# Reading the interface of a minibinder for a FeeM domain protein

The target is the N-acyl amino acid synthase FeeM catalytic core domain-containing protein from Bowmanella pacifica.

Target sequence: MEIRLAKEEHDISESYRLRYRVYVEEEGYFRENEDREIKDGFDERKDTRIFNAIYKGTVIGTLRTNIDNNSILPPELIYDYSKFRKQAALRYAAPVKFGSAGMLAISRKWRYQRHALTSLLKSSCLYGLNNDVTHILVTINKRSITLYKKLGYNVIEDEIWVEDVGEYVFPATVELYKLYSKLTIR

Starting minibinder: MEEILEKYFEKAKEKYKDEELSLDDLAILTFGAYLEYAKDNGLPGGTFSEFKKEFKEFMKKNYPEYED

Co-folded model of the target and the binder:
């Protein structure tokens, strides 16, 4: 299994199709569409990076990252992180820079093997650190809270209802060097 | 700076002694150890990009066996 930054149109399209299979067909999130793809306006931004997990030529996992560039990040459509951003800037020992990770989708066959998830997270985390990202802003679904807390994520607010998904999510953050450390140990 | 890098490189090596670590792993783990120290002592931590440049020079000079 290999983690690859999607650069070609085909690889980007395979990410959108995997999102559709997981989010629409399996989870029942979002509306069906004829293209059988899930994407949004954030996929069009220049800061957007898509990481694919590839096994024997097939995209089996995907993750999107964004880096703050004086514009909001995807989870900020759901929750106003302004208070956290100010507090982090006052308390962190280095200049802060925010990013996000989302649109995570892993094929059912590979979903519970952990290796696909941790490899995607570690590769994107290294990319973020090499771009001086200090903190990631995310929303976490309820069933994933225990896992992400073990990886060093901090839930910062009570759950929020997201109509498009039909689920509650929790606003959370993590410091990237701490996440990388947790992903290196096991 | 070299004395500080040696200290935190050794701390990272000891903490993760059972892991097979790449040079990227060592850079980030050493950076993390230094940031914890800086935070606890009211010192500026700097960016990872700045730290990485210093760390790579330190490794070339003192630990060339880690060259990939």
């Amino acid at each position: 299994m290999e983690i690859r930054l999607a650069k070609e149109e085909h690889d980007i399209s395979e990410s959108y199709r995997l999102r559709y299979r997981v989010y629409v067909e399996e989870e029942g999130y979002f509306r069906e569409n004829e293209d059988r793809e899930i994407k949004d306006g954030f996929d069009e931004r220049k800061d957007t990076r898509i990481f694919n997990a590839i096994y024997k030529g097939t995209v089996i996992g995907t993750l999107r990252t964004n880096i703050d560039n004086n514009s909001i990040l995807p989870p900020e459509l759901i929750y106003d992180y302004s208070k956290f951003r100010k507090q982090a800037a006052l308390r962190y020992a280095a200049p802060v820079k925010f990013g996000s990770a989302g649109m995570l989708a892993i094929s059912r066959k590979w979903r519970y093997q952990r290796h696909a998830l941790t490899s995607l997270l570690k590769s994107s985390c290294l990319y973020g650190l090499n771009n001086d990202v200090t903190h990631i802003l995310v929303t976490i679904n309820k069933r994933s809270i225990t896992l992400y807390k073990k990886l060093g994520y901090n839930v910062i607010e009570d759950e929020i209802w997201v109509e498009d998904v039909g689920e509650y999510v929790f606003p959370a953050t993590v410091e990237l060097y701490k996440l990388y450390s947790k992903l290196t140990i096991r | 700076m070299e004395e500080i890098l040696e200290k935190y490189f050794e701390k990272a090596k000891e903490k993760y002694k059972d892991e097979e670590l790449s040079l990227d792993d060592l850079a980030i783990l050493t950076f993390g150890a230094y940031l914890e120290y800086a935070k606890d002592n009211g010192l500026p931590g700097g960016t990872f990009s700045e730290f990485k440049k210093e760390f790579k020079e330190f490794m070339k000079k003192n630990y060339p066996e880690y060259e990939d």

All structures and binding changes here are computed rather than measured, and reflect how a structure prediction model judges each variant's interface.

## The binder's second helix

Q: Binder I28 rests against target L129 and Y180, while F31, on the same helix, grazes target Y177. What does I28F+F31Y do?

A: By the model, the variant is far less likely to bind than the starting design. F28 adds target L126 to its neighbours and Y31 skims target A94, but binder E19, D24 and F48 lose their respective contacts with target I185, L126 and L129. The larger ring at 28 may prop the surfaces apart, though Y31 could share the blame.

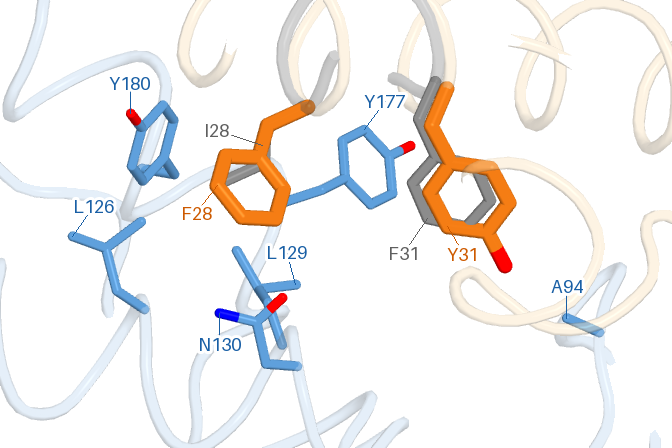
I28F+F31Y near target A94, L126, L129, Y177 and Y180, with old side chains in gray, new ones in orange and target residues in blue. Each close-up shows one of several predicted models, with close polar atoms joined by dashes; the text follows the consensus of the predictions, so the two can differ.

Q: Binder E19 lies against target I185, D24 meets target L126, and E36 hydrogen-bonds to target Y177. How does E19K+D24F+E36A fare?

A: Predicted binding becomes much less likely. K19 bonds to the backbone of target I185 and F24 reaches target L126 and Y180, while A36 has no lasting partner. Binder D25 also loses its salt bridge to target K122, so the added hydrophobic contact may be a poor trade for the polar links.

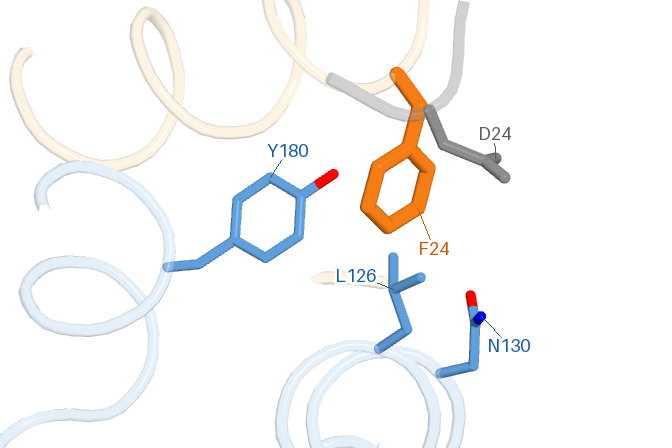
D24F beside target L126, N130 and Y180.

Q: Binder L35 leans on target Y177, the tyrosine that E36 bonds to. What follows from L35K+E36L?

A: This variant is far less likely to bind, by the model. K35 lies along target Y92 and Y177, and L36 makes no steady contact. Leucine's side chain cannot replace the hydrogen bond, and a charge beside two aromatic rings may be costly to take out of water.

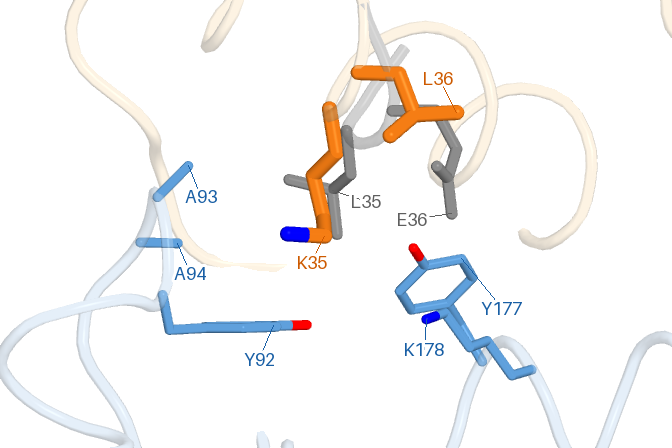
L35K+E36L with target Y92, Y177 and K178.

Q: Binder E19 touches target I185, I28 sits against target L129 and Y180, and G45 shares a backbone hydrogen bond with target A93. What about E19Q+I28V+G45A?

A: The model finds it more likely to bind, and it becomes the current lead. Q19 adds hydrogen bonds to the backbone of target T184 and R186, V28 adds target Y177, and A45 keeps the backbone bond while settling against target A93 and A94. Binder L35 also gains target Y92. These modest changes in shape may allow a closer fit, but none is tested alone.

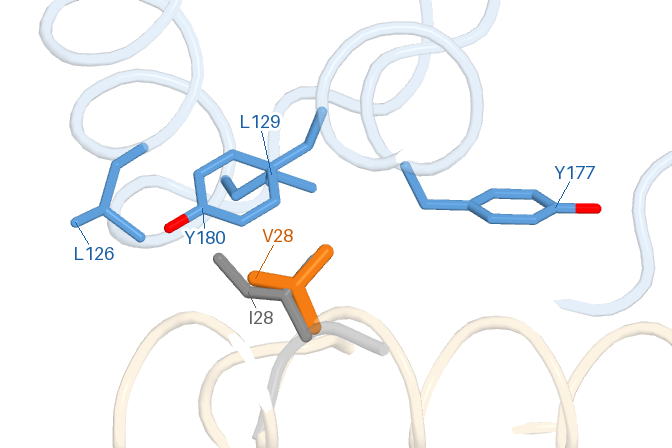
I28V among target L126, L129, Y177 and Y180.

## The second helix and its flanking loops

Q: In the current lead, binder D24 contacts target L126 and P44 brushes target A93. Where does D24E+P44N leave things?

A: It is about as likely to bind, by the model, so the current lead stays. E24 still meets target L126, and N44 only skirts target A93, A94 and P95. Binder Y16 gains a hydrogen bond to target S181 while A45 loses its packing, changes that may offset each other.

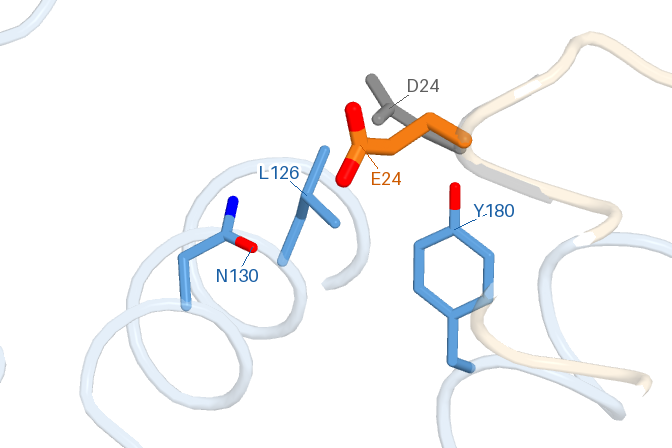
D24E next to target L126, N130 and Y180.

Q: Binder D25 forms a salt bridge with target K122, bonds to target Y180 and touches target T184. Binder A45 adjoins target A93 and A94, and T47 adjoins target P95 and D132. What happens with D25Q+A45I+T47R?

A: The modelled likelihood of binding falls sharply. I45 and R47 keep the same partners, whereas Q25 holds target Y180 but gives up K122 and T184. The missing negative charge is a plausible cause, although the bulkier loop residues may contribute.

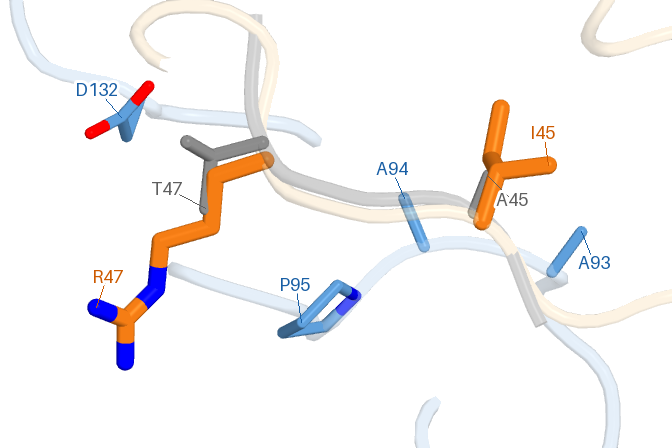
A45I+T47R alongside target A93, A94, P95 and D132.

Q: Binder D25 links target K122 and Y180, L29 touches target S181, and E36 bonds to target Y177. What is the effect of D25N+L29E+E36Q?

A: The result is less likely to bind, by the model. N25 retains only the hydrogen bond to target Y180, E29 bonds to target S181, and Q36 has no steady partner. The new bond apparently fails to repay the lost links to target K122 and Y177.

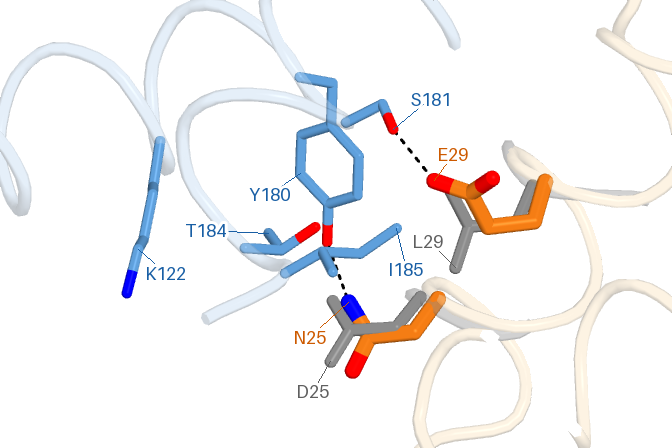
D25N+L29E facing target K122, Y180, S181 and T184.

Q: Binder Q19 bonds to the backbone of target T184 and R186, A45 meets target A93 and A94, and T47 meets target P95 and D132. How does Q19E+A45G+T47P compare?

A: Predicted binding is essentially unchanged, and the variant is set aside. E19 still bonds to the backbone of target R186, G45 keeps only its backbone bond, and P47 takes over threonine's contacts. Two earlier mutations are undone here, hinting that V28 mattered in that gain, unless proline is masking a loss.

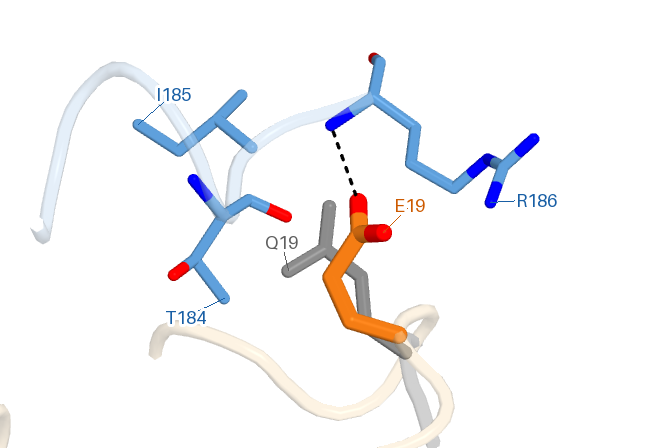
Q19E near target T184, I185 and R186.

Q: Binder L29 contacts target S181, L35 lies against target Y92 and Y177, and A45 against target A93 and A94. What comes of L29A+L35D+A45L?

A: Binding is less likely, according to the model. A29 hardly reaches target S181, while L45 keeps alanine's partners. D35 bonds to target Y177 but leaves Y92 and sits close to target E175. Repulsion between these acids and lost hydrophobic contact may outweigh a new salt bridge from binder K39 to E175.

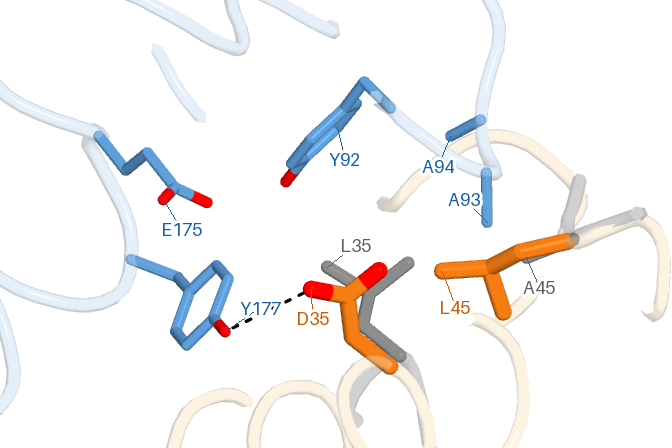
L35D+A45L with target Y92, A93, A94, E175 and Y177.

Q: Binder D25 pairs with target K122, L35 meets target Y92 and Y177, and K39 only brushes target A93. What does D25E+L35H+K39L bring?

A: The model rates it less likely to bind than the current lead. E25 preserves the salt bridge and the bond to target Y180 but loses T184. H35 contacts target Y92, A93 and Y177, and L39 stays marginal. Binder D24 and V28 lose target L126 and Y177 respectively, so the longer acid or the more polar histidine may unsettle the helix.

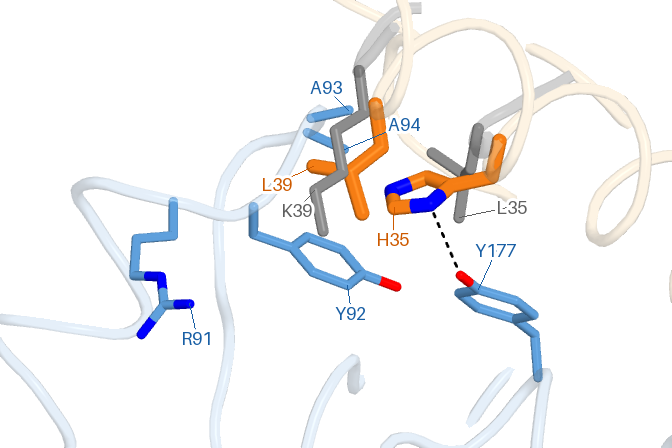
L35H+K39L around target R91, Y92, A93 and Y177.

Q: Binder Y16, in the first helix, touches target I185, while A45 and T47 face the target loop from A93 to P95. How does Y16Q+A45L+T47R turn out?

A: It is no more or less likely to bind, by the model, and is not kept. Q16 scarcely meets target I185, but binder L21 and L29 now do, perhaps compensating. L45 keeps the backbone bond and R47 keeps target P95 and D132. This tolerance for bulk makes D25Q the likelier culprit in D25Q+A45I+T47R.

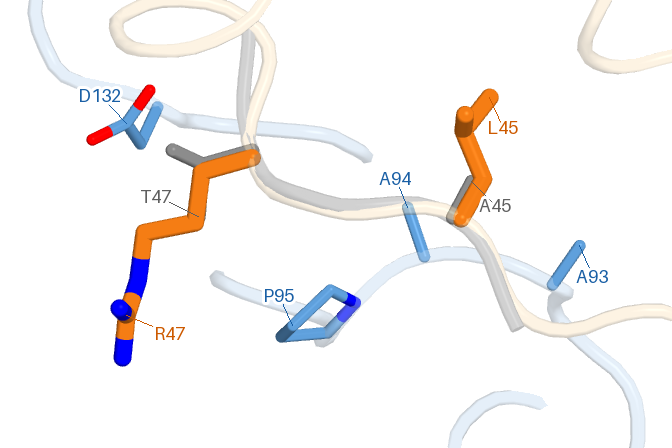
A45L+T47R beside target A93, A94, P95 and D132.

Q: Binder L21 grazes target T184, D25 holds target K122 and Y180, and S49, in the third helix, bonds to target N130 and D132. What about L21M+D25N+S49N?

A: The computed likelihood of binding drops. M21 has no stable contact, and N49 maintains serine's hydrogen bonds while also resting on target D132. N25 loses target K122 and T184. Asparagine is nearly the same shape as aspartate, which again suggests that the charge matters.

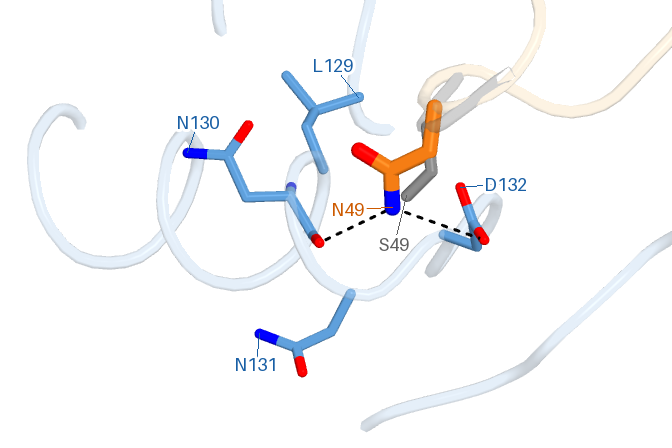
S49N near target L129, N130, N131 and D132.

Q: Binder D25 engages target K122, Y180 and T184, whereas L43 just reaches target A93. What does D25M+L43I do?

A: It makes the design far less likely to bind, by the model. I43 remains peripheral, and M25 touches only target T184. Methionine supplies neither the salt bridge nor the hydrogen bond to target Y180, and losing both is the likeliest explanation.

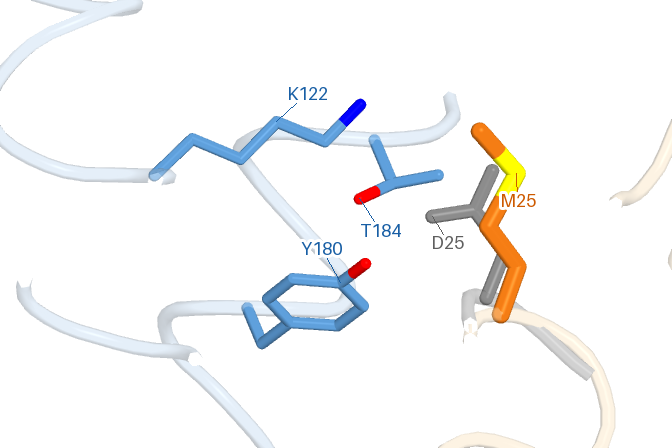
D25M with target K122, Y180 and T184.

Q: Binder L29 sits against target S181, and T47 against target P95 and D132. Where does L29I+T47P land?

A: By the model, this variant is more likely to bind, and it takes over as the current lead. I29 shifts to target I185, a better chemical match for a hydrophobic side chain than serine. P47 keeps the same partners and may stiffen the loop. T47P appeared earlier without a net gain, which points tentatively to I29, but the accompanying mutations differed.

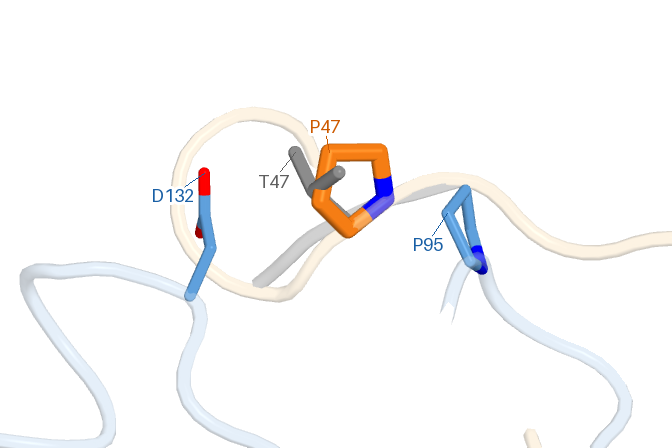
T47P against target P95 and D132.

## Across the helices and loops

Q: Binder K11 and K53 have no steady contact with the target, and P44 skims target A93. What results from K11M+P44M+K53R?

A: The model sees about the same likelihood of binding, so the current lead stands. M11 and R53 remain unengaged. M44 settles on target A93 and A94 as binder A45 loses that packing, so one residue seems simply to substitute for its neighbour.

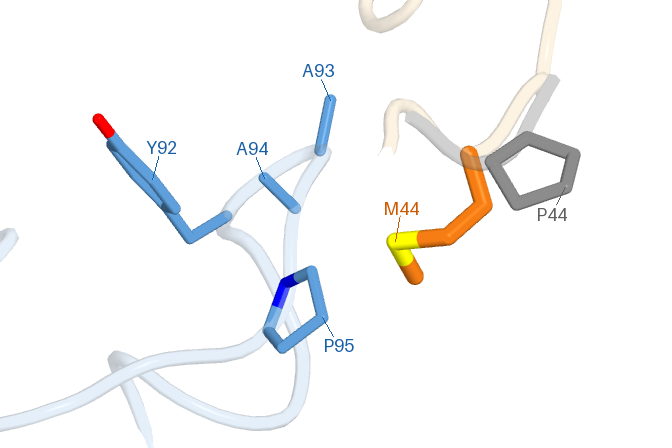
P44M by target Y92, A93, A94 and P95.

Q: Binder D18 has no lasting target partner, G32 lightly touches target Y177, and F48 rests on target L129. How does D18Q+G32W+F48K fare?

A: It is much less likely to bind, by the model, which cannot place the binder reliably, so no new contacts can be read. Tryptophan may not fit where glycine faced the target helix, and lysine is probably a poor partner for target L129.

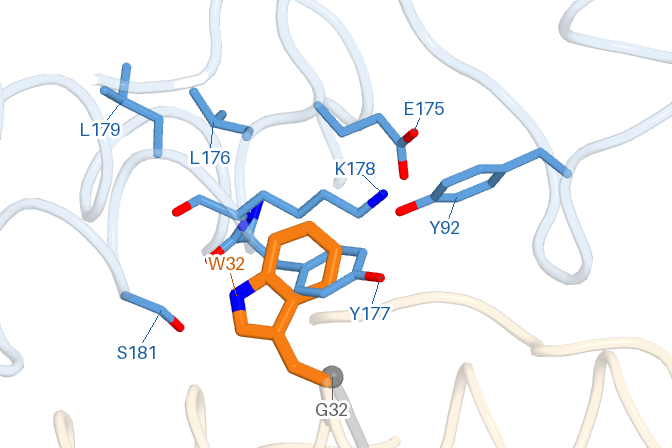
G32W, with the variant laid onto the earlier design's pose, near target Y92, Y177, K178 and S181.

Q: Binder L21 only brushes target T184, and L26 makes no steady target contact. What is the effect of L21F+L26I?

A: Binding becomes less likely in the prediction. F21 now lies against target T184, and I26 still has no partner on the target. The contacts do not explain the decline.

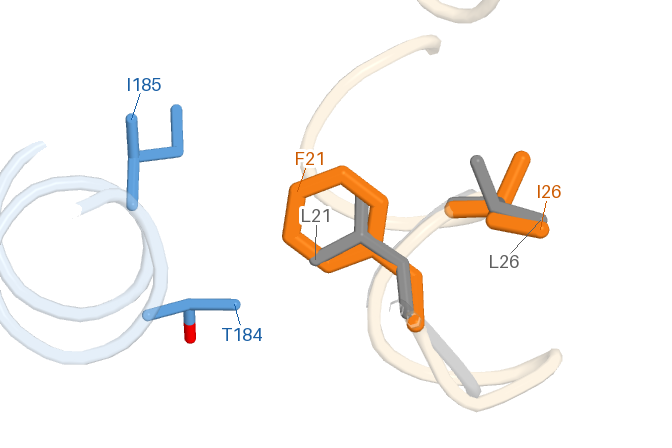
L21F+L26I with target T184 and I185.

Q: Binder D24 touches target L126, and F48 touches target L129. What happens with D24E+F48R?

A: The variant is less likely to bind, by the model. E24 keeps target L126, while R48 makes a backbone hydrogen bond with target D132 but leaves L129. Binder Q19 also loses its bond to target T184. Since D24E was tolerated earlier, removing the aromatic ring is the more probable cause.

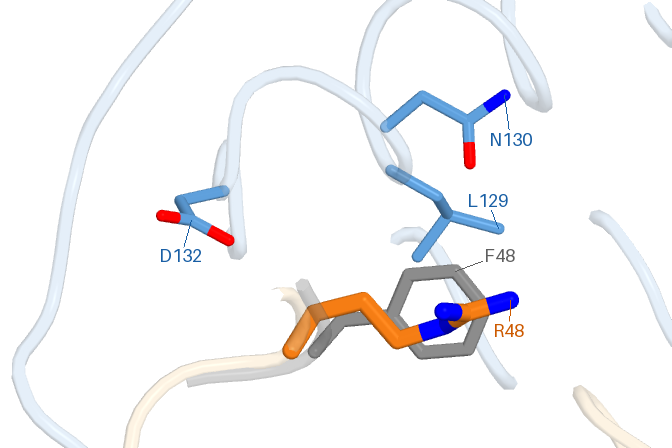
F48R near target L129, N130 and D132.

## The interface as a whole

The best design by prediction carries E19Q+I28V+L29I+G45A+T47P. The model finds it more likely to bind than the starting design and is confident in its interface.

Final minibinder: MEEILEKYFEKAKEKYKDQELSLDDLAVITFGAYLEYAKDNGLPAGPFSEFKKEFKEFMKKNYPEYED

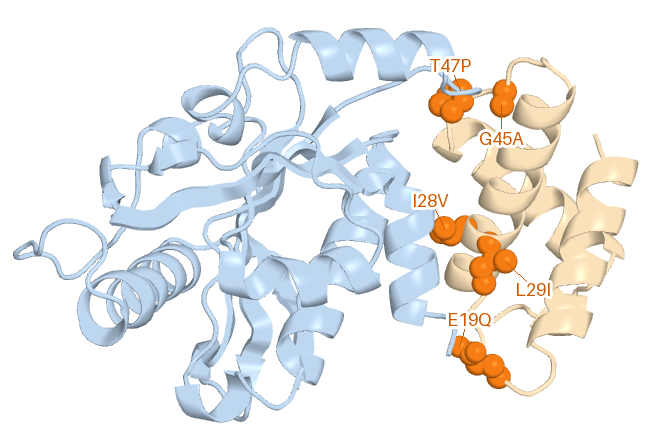
The final complex, with the target in pale blue, the binder in pale orange and side chains that differ from the start as orange spheres.

The predictions favor aspartate at binder position 25, pairing with target K122 and bonding to target Y180. Every variant that replaced it fared worse, although each carried other mutations. They also favor moderately sized hydrophobic side chains along the second helix: V28 against target L129, Y177 and Y180, I29 against target I185, and L35 against target Y92 and Y177. Binder F48 adds an aromatic face for target L129.

Around this centre, the favored design has polar side chains: Q19 bonds to the backbone of target T184 and R186, E36 to target Y177, S49 to target D132, and K52 to target N130. The binder loop at 44 to 47 is more permissive, with A45 making a backbone bond to target A93 and P47 meeting target P95 and D132.

The predictions argue against removing the charge at binder position 25 or adding one at 35 or 48. They also disfavor the variants with new aromatic rings at 21, 24, 28 or 32, even where the ring touches more of the target.